Designing an antibody Fv against janus-B

The starting design is an antibody Fv that rests against the strands and neighbouring loops of sex-regulated protein janus-B (janB), from Drosophila pseudoobscura pseudoobscura. However plausible, the structures and binding effects described here are computed, not measured.

Target: MKILNCFSLIGQCAKPILRTYTSPAADLLKLPRVDIKEGKLRYLLLSVYIHGETKHARTVVRGWNTDSHDDIYYKNVRAMEKLGLCTKCLGGGKMDNDESARKIKIHGSCKTFGAANHHKTKEILLSSSKYKNFNITVKK

Starting design: VH: EVQLVESGGGLVKPGGSLRLSCAASGFTFSDYSMSWVRQTPEKRLEWVAYISYGGSYTYFPDSVQGRFTISRDNAKNSLYLQMNSLRAEDTAVYYCTRDEWGDWYGFDYWGQGTTVTVSS VL: DIVMTQTPLSLSVTPGQPASISCKSSQSLLDSDGKTYLNWYLQKPGQSPQLLIYEVSNRFSGVPDRFSGSGSGTDFTLKISRVEAEDVGVYYCMQGTHFPWTFGGGTKVEIK

Here is the predicted structure of the unmutated complex.
Amino acid sequence: MKILNCFSLIGQCAKPILRTYTSPAADLLKLPRVDIKEGKLRYLLLSVYIHGETKHARTVVRGWNTDSHDDIYYKNVRAMEKLGLCTKCLGGGKMDNDESARKIKIHGSCKTFGAANHHKTKEILLSSSKYKNFNITVKK
Amino acid sequence: EVQLVESGGGLVKPGGSLRLSCAASGFTFSDYSMSWVRQTPEKRLEWVAYISYGGSYTYFPDSVQGRFTISRDNAKNSLYLQMNSLRAEDTAVYYCTRDEWGDWYGFDYWGQGTTVTVSS
Amino acid sequence: DIVMTQTPLSLSVTPGQPASISCKSSQSLLDSDGKTYLNWYLQKPGQSPQLLIYEVSNRFSGVPDRFSGSGSGTDFTLKISRVEAEDVGVYYCMQGTHFPWTFGGGTKVEIK
């Protein structure tokens, strides 16, 4: 699934000419590092990169109100493929994001991809303008 | 020790409204999500409302969605359930419950319950 | 909604003898995080429910070791190795994997 989707970007039969005005490198730099909902979330820590250029990957946090971590993964894989980008999952977990309390609680794991490095996730959240002043707790 | 004390139950006619309260003590209330669970006369248990520890999000089953609202006042260590458009099937004992964050324990502590009777 | 089916509906046990209660769910309770959110509660006569077992097999604080839980997927069991008089009441299973969270119908345990 993951590798095949990345390699299929070159073999497309038809697509809008207008897509040629944006490059994967520009799209990678513009990706939000954090995209999480409010609520009880499943989240993934994802490495996103230009096909064949894994050494310059960008690590992003994606959290959504779904019943499965796999739904988050495939949604992001499809979105990144449209931009000419590949995705590798670095693990997952859960978040309780209560924005009125300015608190995020990070815990748990993902069966398919294992537990993310939750301390790395906390660092990324604190680097964002929206979450930099939140109280972010990791449960081991 | 964790204590949850419900109040506000009573007799109400169908279509009426009632507001339940839950007073919490023995723990840091603002660190915990809270729920209401009801027990019917047939002794069936049904979860009916959830609120996050800061109050920014809530969840309800379809049976009460749009009719019940849940709120909290962390300064007063209090949880509330506003029940509108009450029906006979809402007759139950209503329990205030605490929900642990992180590795979920489910509803770990329960109050004594308050009785709501909806009849004509 | 996930239907939780408990058997038997009632159980009459001689003190000191074992008891076993079954809970079956209409769908797998395995979460995408690899955990199974199946809990057991006891409601003693005249009291509110109390948590006994969380995540299939973990005893909550203060719960005696004569209580044990097991199972996976859709099939779960609560066992009491030696029933004592204080164990009488109604036992409920509950699933927390799928929204909305749902309970089993209960199993009444009595001493004969």

Numbering is sequential along each chain. Binder residues are marked heavy or light, and all others belong to the target.

Heavy CDR-H2 surrounds target Asp98 with hydrogen bonds. Within that loop, heavy Tyr53 lies across Asp96, Asp98, Ala101, Lys103 and Lys105, while heavy Tyr50, heavy Tyr57 and heavy Tyr59 gather around Lys40. From CDR-H3, heavy Trp101 leans against Lys105 and Lys139. In CDR-L1, light Asp31 forms salt bridges with Arg42 and Lys94, and light Asp33 also pairs with Lys94. Each mutant is built on and compared with the best design so far, called the reference.

Q: What do heavy D31W in CDR-H1 and heavy G54R in CDR-H2 do together?

A: They are expected to reduce affinity, so the reference stays. Heavy Asp31 normally forms a salt bridge with Lys103, and the backbone of heavy Gly54 hydrogen-bonds to Asp98 and Ser100. The mutant cannot be placed reliably on the target. Losing a charge pair or crowding a tight turn could each be responsible.

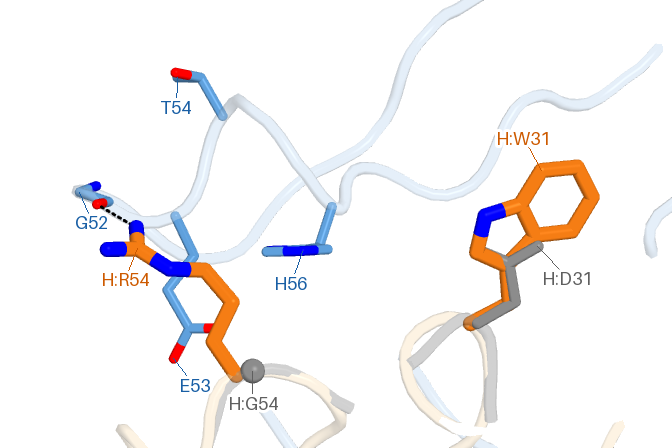
Heavy G54R and D31W near target Gly52, Glu53, Thr54 and His56, with the old binder laid onto the new pose, old side chains gray, new ones orange and target residues blue. Each close-up shows one of several predicted models, with close polar atoms joined by dashes; the description keeps to bonds found in a majority of the models.

Q: How does CDR-H2 respond to heavy G54K, S56H and Y57H?

A: Predicted affinity is lower, and the substitutions are dropped. In the reference, heavy Gly54 meets Asp98 and Ser100, heavy Ser56 hydrogen-bonds to Glu38, and heavy Tyr57 lies against Gly39, Lys40 and Asp98. The new binding mode is uncertain. A lysine might seem suited to this acidic patch, but the loop's close fit may matter more than its charge.

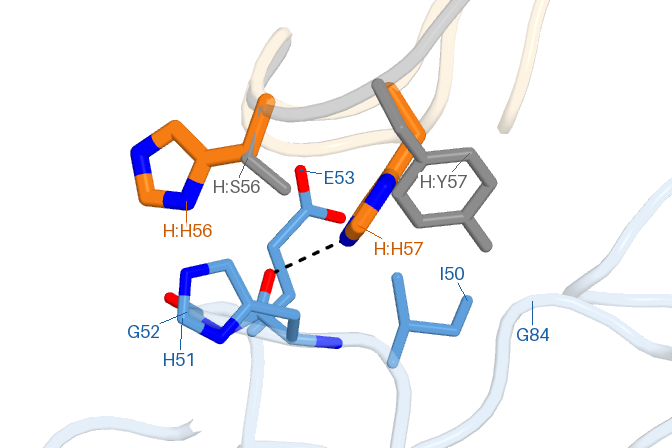
Heavy Y57H and S56H near target Ile50, His51, Gly52 and Glu53, with the old binder overlaid on the new pose.

Q: What follows from heavy T97A, D99E and Y105E in CDR-H3?

A: This mutant is expected to be a much stronger binder and becomes the reference. None of the old residues holds a steady target contact, whereas heavy Glu99 and heavy Glu105 both form salt bridges with Lys40. Glutamate's length plausibly brings negative charge within reach of a lysine already flanked by tyrosines. Heavy Ala97 stays out of contact, and heavy Ser56 gains hydrogen bonds to the backbone of target Glu99 and Ser100. The gain belongs to the set as a whole.

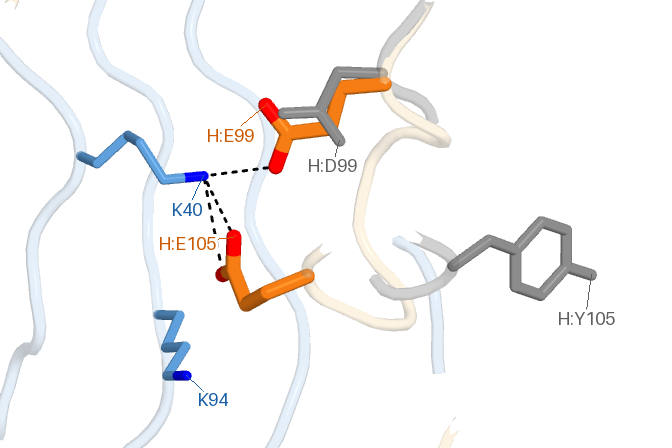
Heavy Y105E and D99E near target Lys40 and Lys94, with the old binder overlaid on the new pose.

Q: What is the effect of heavy S33T in CDR-H1?

A: It is expected to reduce affinity and is not kept. Neither serine nor threonine touches the target steadily. Hydrogen bonds rearrange around heavy Ser56, and heavy Glu100 loses its salt bridge with Lys139. The added methyl group may nudge the neighbouring loops.

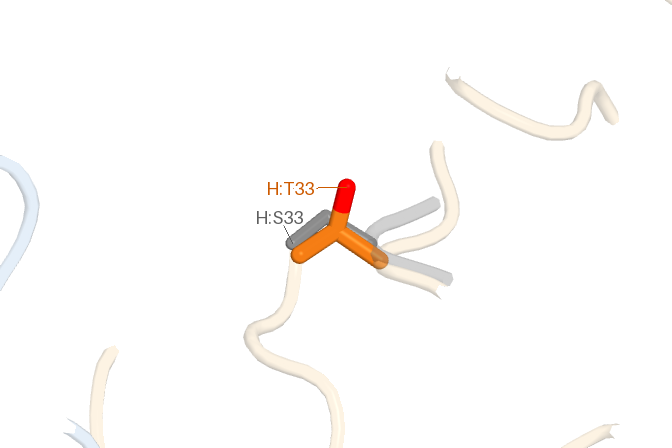
Heavy S33T, with no target residue close enough to draw.

Q: How do heavy E99Y and G106A in CDR-H3 fare with light M94W in CDR-L3?

A: Predicted affinity is about the same, and the reference stands. The salt bridge from heavy Glu99 to Lys40 gives way to a glancing tyrosine contact, while the other two sites remain off the target. Elsewhere, heavy Tyr57 gains a hydrogen bond to Asp96 and heavy Trp101 reaches Lys94, but heavy Ser56 and heavy Gly102 lose hydrogen bonds. Gains and losses may cancel.

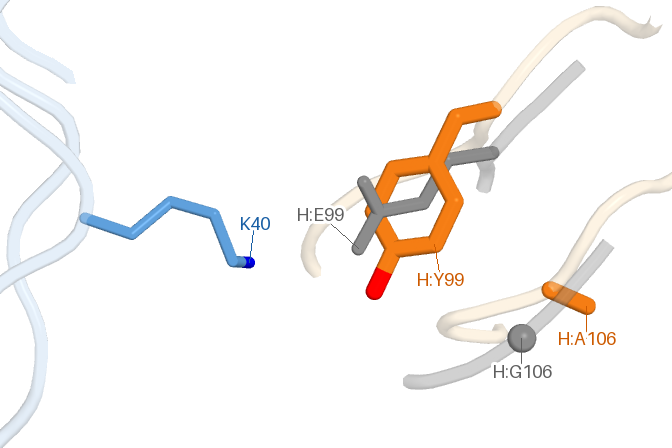
Heavy E99Y and G106A with target Lys40.

Q: What happens with heavy Y53K in CDR-H2?

A: Predicted affinity is far lower, so tyrosine stays. Heavy Tyr53 hydrogen-bonds to the backbone of Asp96 and Lys103 and also rests against Asp98 and Lys105. With lysine, no dependable complex emerges. A flexible, positive side chain probably cannot replace the flat ring and its hydroxyl, and Lys103 and Lys105 may repel it.

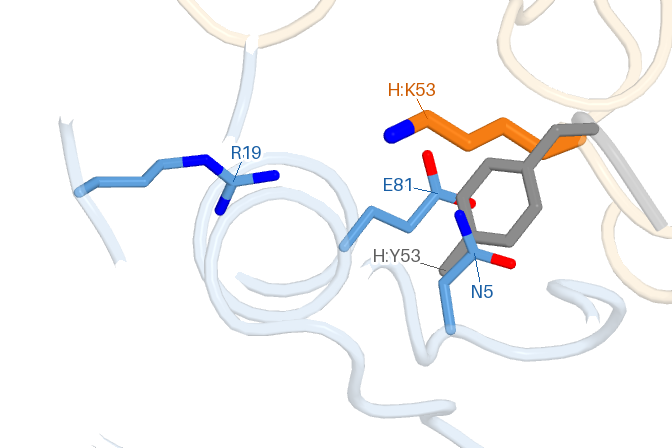
Heavy Y53K near target Asn5, Arg19 and Glu81, with the old binder overlaid on the new pose.

Q: What does heavy E100T do in CDR-H3?

A: It is expected to enhance affinity slightly and is carried forward. Heavy Glu100 pairs with Lys139, whereas threonine makes no lasting contact. The contacts do not explain the gain, but they suggest that this salt bridge is dispensable.

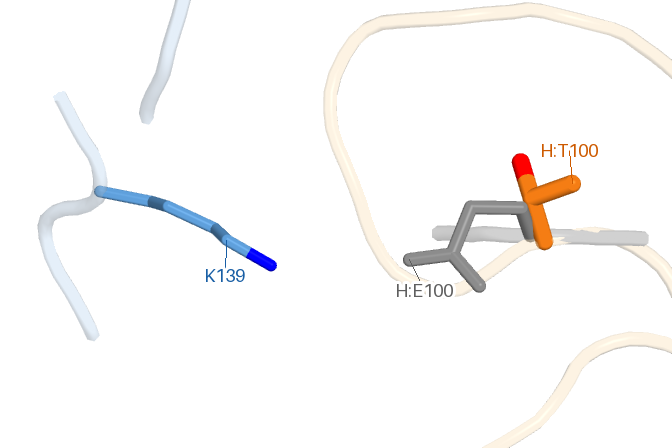
Heavy E100T with target Lys139.

Q: What comes of heavy Y50A and Y59V in CDR-H2 together with heavy W101D in CDR-H3?

A: The mutant is expected to be a much weaker binder and is set aside. Both tyrosines lie against Lys40 in the reference, with heavy Tyr59 also hydrogen-bonding to its backbone, and heavy Trp101 covers Lys105. The mutant's placement is unreliable. Aromatic rings suit the long hydrocarbon stems of lysines, and the smaller replacements probably give up too much of that surface.

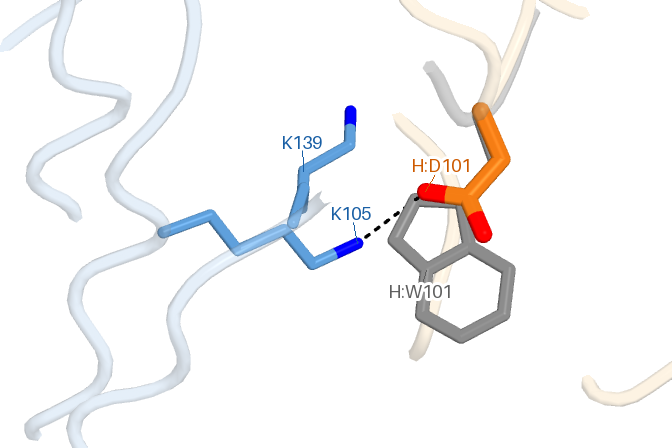
Heavy W101D with target Lys105 and Lys139.

Q: How does CDR-H3 take heavy E99Y, T100E and W104Y?

A: Predicted affinity is essentially unchanged, and the reference is retained. Heavy Tyr99 offers Lys40 a hydrogen bond in place of a salt bridge, and the other two sites have no steady contact before or after. Heavy Tyr57 gains a hydrogen bond to Asp96 and heavy Trp101 extends onto Lys94 and Met95, which may offset the lost charge.

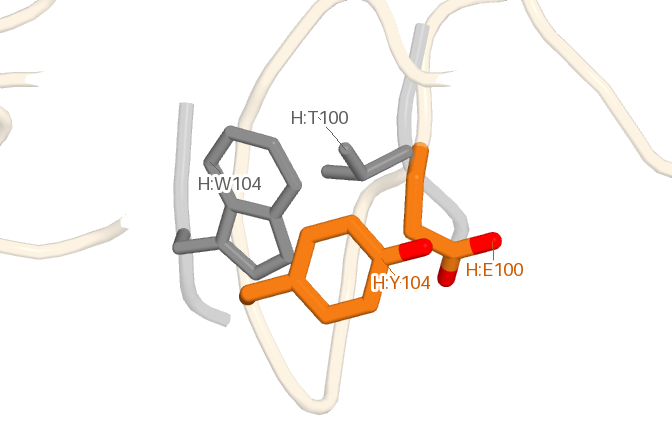
Heavy W104Y and T100E, with no target residue close enough to draw.

Q: What about heavy E99Y, T100Y, W104L and G106A in the same loop?

A: Predicted affinity is slightly higher, making this the reference. Heavy Tyr99 only grazes Lys40 where glutamate forms a salt bridge, and the other three sites stay out of steady contact. Heavy Trp101 spreads onto Met95 and Asp96, and heavy Tyr57 hydrogen-bonds to Asp96. The loop may seat its tryptophan better, though similar shifts accompany the neutral mutants carrying heavy E99Y.

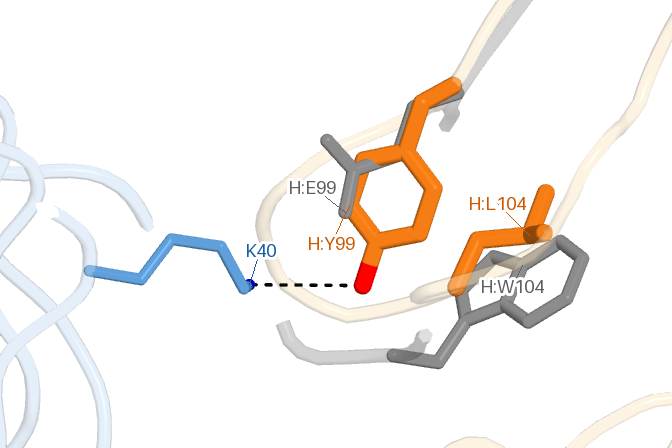
Heavy W104L and E99Y with target Lys40.

Q: What is the effect of light W101D in CDR-L3?

A: It is expected to reduce affinity greatly and is discarded. Light Trp101 only brushes Lys40, yet with aspartate the Fv has no well-defined position on the target. So slight a contact does not explain the loss. This position typically lies where the heavy and light domains meet, so the ring may support the binding loops.

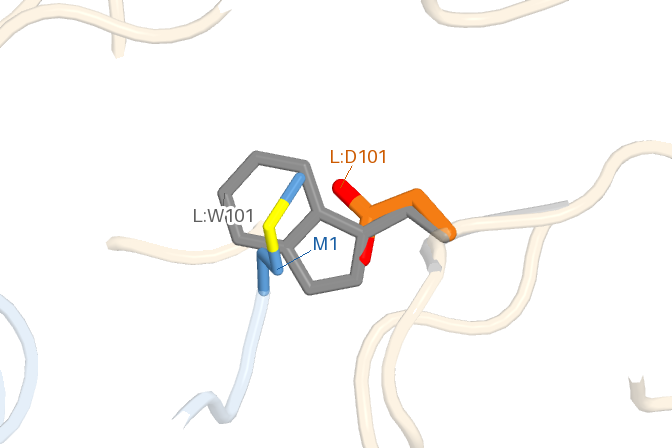
Light W101D near target Met1, with the old binder overlaid on the new pose.

Q: What do heavy Y100E, E105D and Y109I do in CDR-H3?

A: The mutant is expected to bind about as well as the reference, which stays. Heavy Glu105 pairs with Lys40, but the shorter aspartate merely skims His107. The other two sites make no steady contact either way. New backbone hydrogen bonds, from heavy Gly54 and heavy Ser56 to Ser100 and from heavy Gly102 to His107, may compensate.

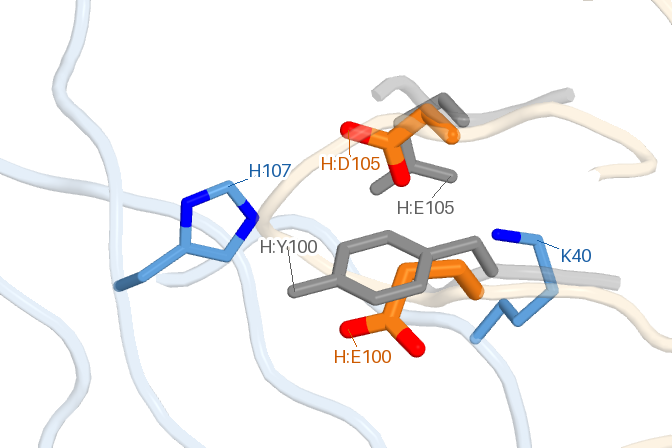
Heavy E105D and Y100E with target Lys40 and His107.

Q: How does heavy D103E in CDR-H3 fare?

A: It is expected to enhance affinity and joins the reference. The aspartate lightly touches His107 and Lys140, the glutamate only His107, and heavy Trp101 loses contact with Lys139. The substitution earns the credit alone, but these contacts do not show why.

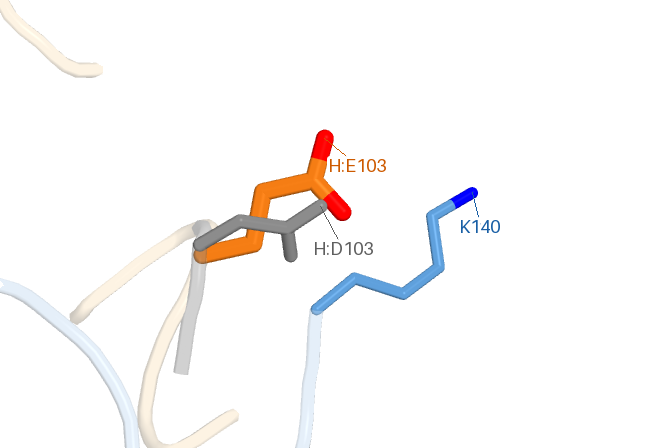
Heavy D103E with target Lys140.

Q: What happens when heavy Y100E in CDR-H3 accompanies light G96D and F99Y in CDR-L3?

A: This is expected to be a weaker binder and is not adopted. Light Phe99 rests against Lys40, whereas tyrosine makes only marginal contact with Lys40 and Asp67. The other two sites stay off the target. Heavy Ser56 and heavy Tyr57 gain some contacts, but hydrogen bonds are lost from heavy Asp31 to Lys105, heavy Tyr53 to Asp96 and heavy Ser56 to Asp98. This suggests a less favorable seating of the heavy chain.

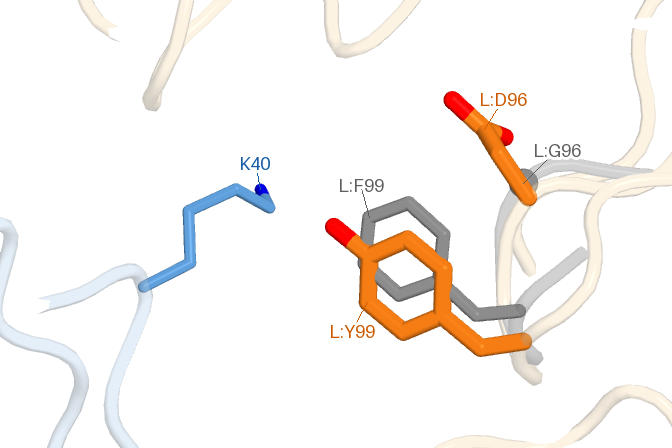
Light F99Y and G96D with target Lys40.

Q: What results from heavy Y100E in CDR-H3, light K35R in CDR-L1, and light G96S, T97E and F99Y in CDR-L3?

A: Predicted affinity is higher, and all five are kept. Light Thr97 scarcely reaches Arg42, but light Glu97 forms a salt bridge with it. Heavy Glu100 pairs with Lys139, where tyrosine has no partner. Light Arg35 now brushes His107, light Ser96 remains out of contact, and light Tyr99 again loosens the contact with Lys40. Elsewhere, light Tyr37 gains a hydrogen bond to Lys94, light Ser32 loses its bond to Arg42, and heavy Tyr59 no longer lies against Lys40.

The previous mutant shares heavy Y100E and light F99Y, so the difference lies at light positions 35, 96 and 97. The new pairing with Arg42 is a plausible cause, although no mutant isolates it.

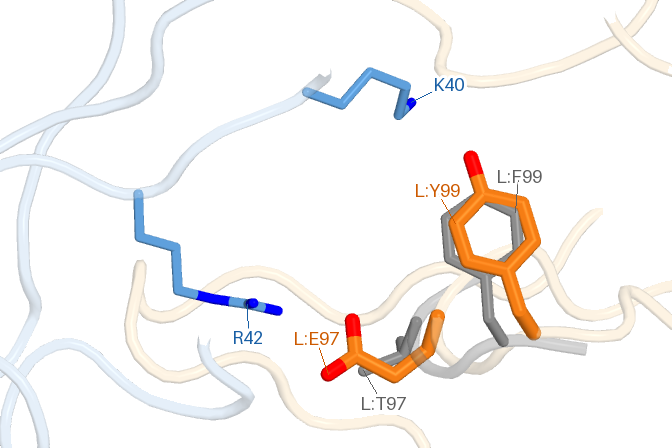
Light T97E and F99Y with target Lys40 and Arg42.

This last mutant is the best design overall, with far higher predicted affinity than the start and a confidently modelled interface. It carries heavy T97A, D99Y, D103E, W104L, Y105E and G106A, and light K35R, G96S, T97E and F99Y.

Final design: VH: EVQLVESGGGLVKPGGSLRLSCAASGFTFSDYSMSWVRQTPEKRLEWVAYISYGGSYTYFPDSVQGRFTISRDNAKNSLYLQMNSLRAEDTAVYYCARYEWGELEAFDYWGQGTTVTVSS VL: DIVMTQTPLSLSVTPGQPASISCKSSQSLLDSDGRTYLNWYLQKPGQSPQLLIYEVSNRFSGVPDRFSGSGSGTDFTLKISRVEAEDVGVYYCMQSEHYPWTFGGGTKVEIK

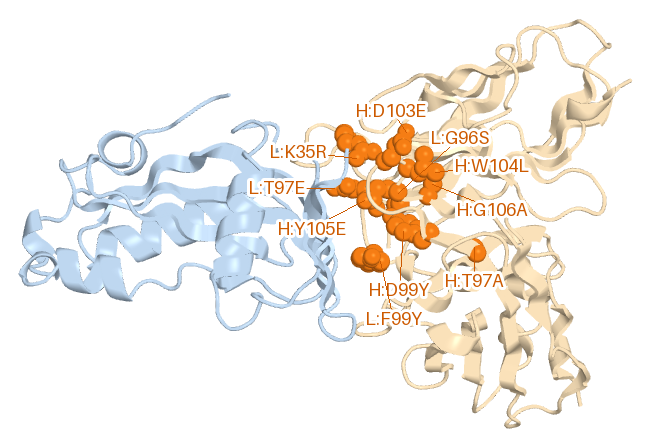
The whole final complex, with the target pale blue, the binder pale orange and side chains that differ from the start as orange spheres.

The predictions favor a binder that meets janB's basic residues with aromatic rings along their stems and acids at their tips. Heavy Tyr53 and heavy Trp101 cover the strands around Asp96 and Lys105, while heavy Tyr50, heavy Tyr57, heavy Tyr59 and heavy Tyr99 surround Lys40. Heavy Asp31 pairs with Lys103, and light Asp31, light Asp33 and light Glu97 serve the patch formed by Arg42 and Lys94. Glutamates that reach Lys40 accompany the largest gain, and heavy Glu105 keeps that role, although other contacts appear able to stand in. Glutamate is also preferred to aspartate at heavy position 103, whereas heavy position 100 accepts varied side chains.

The predictions also favor keeping heavy positions 54 to 56 small near Asp98 and Ser100, and keeping serine at heavy position 33. They argue most strongly against trading the aromatic residues of CDR-H2, or the tryptophan at position 101 of either chain, for small or charged side chains, even when an opposite charge on the target lies close by.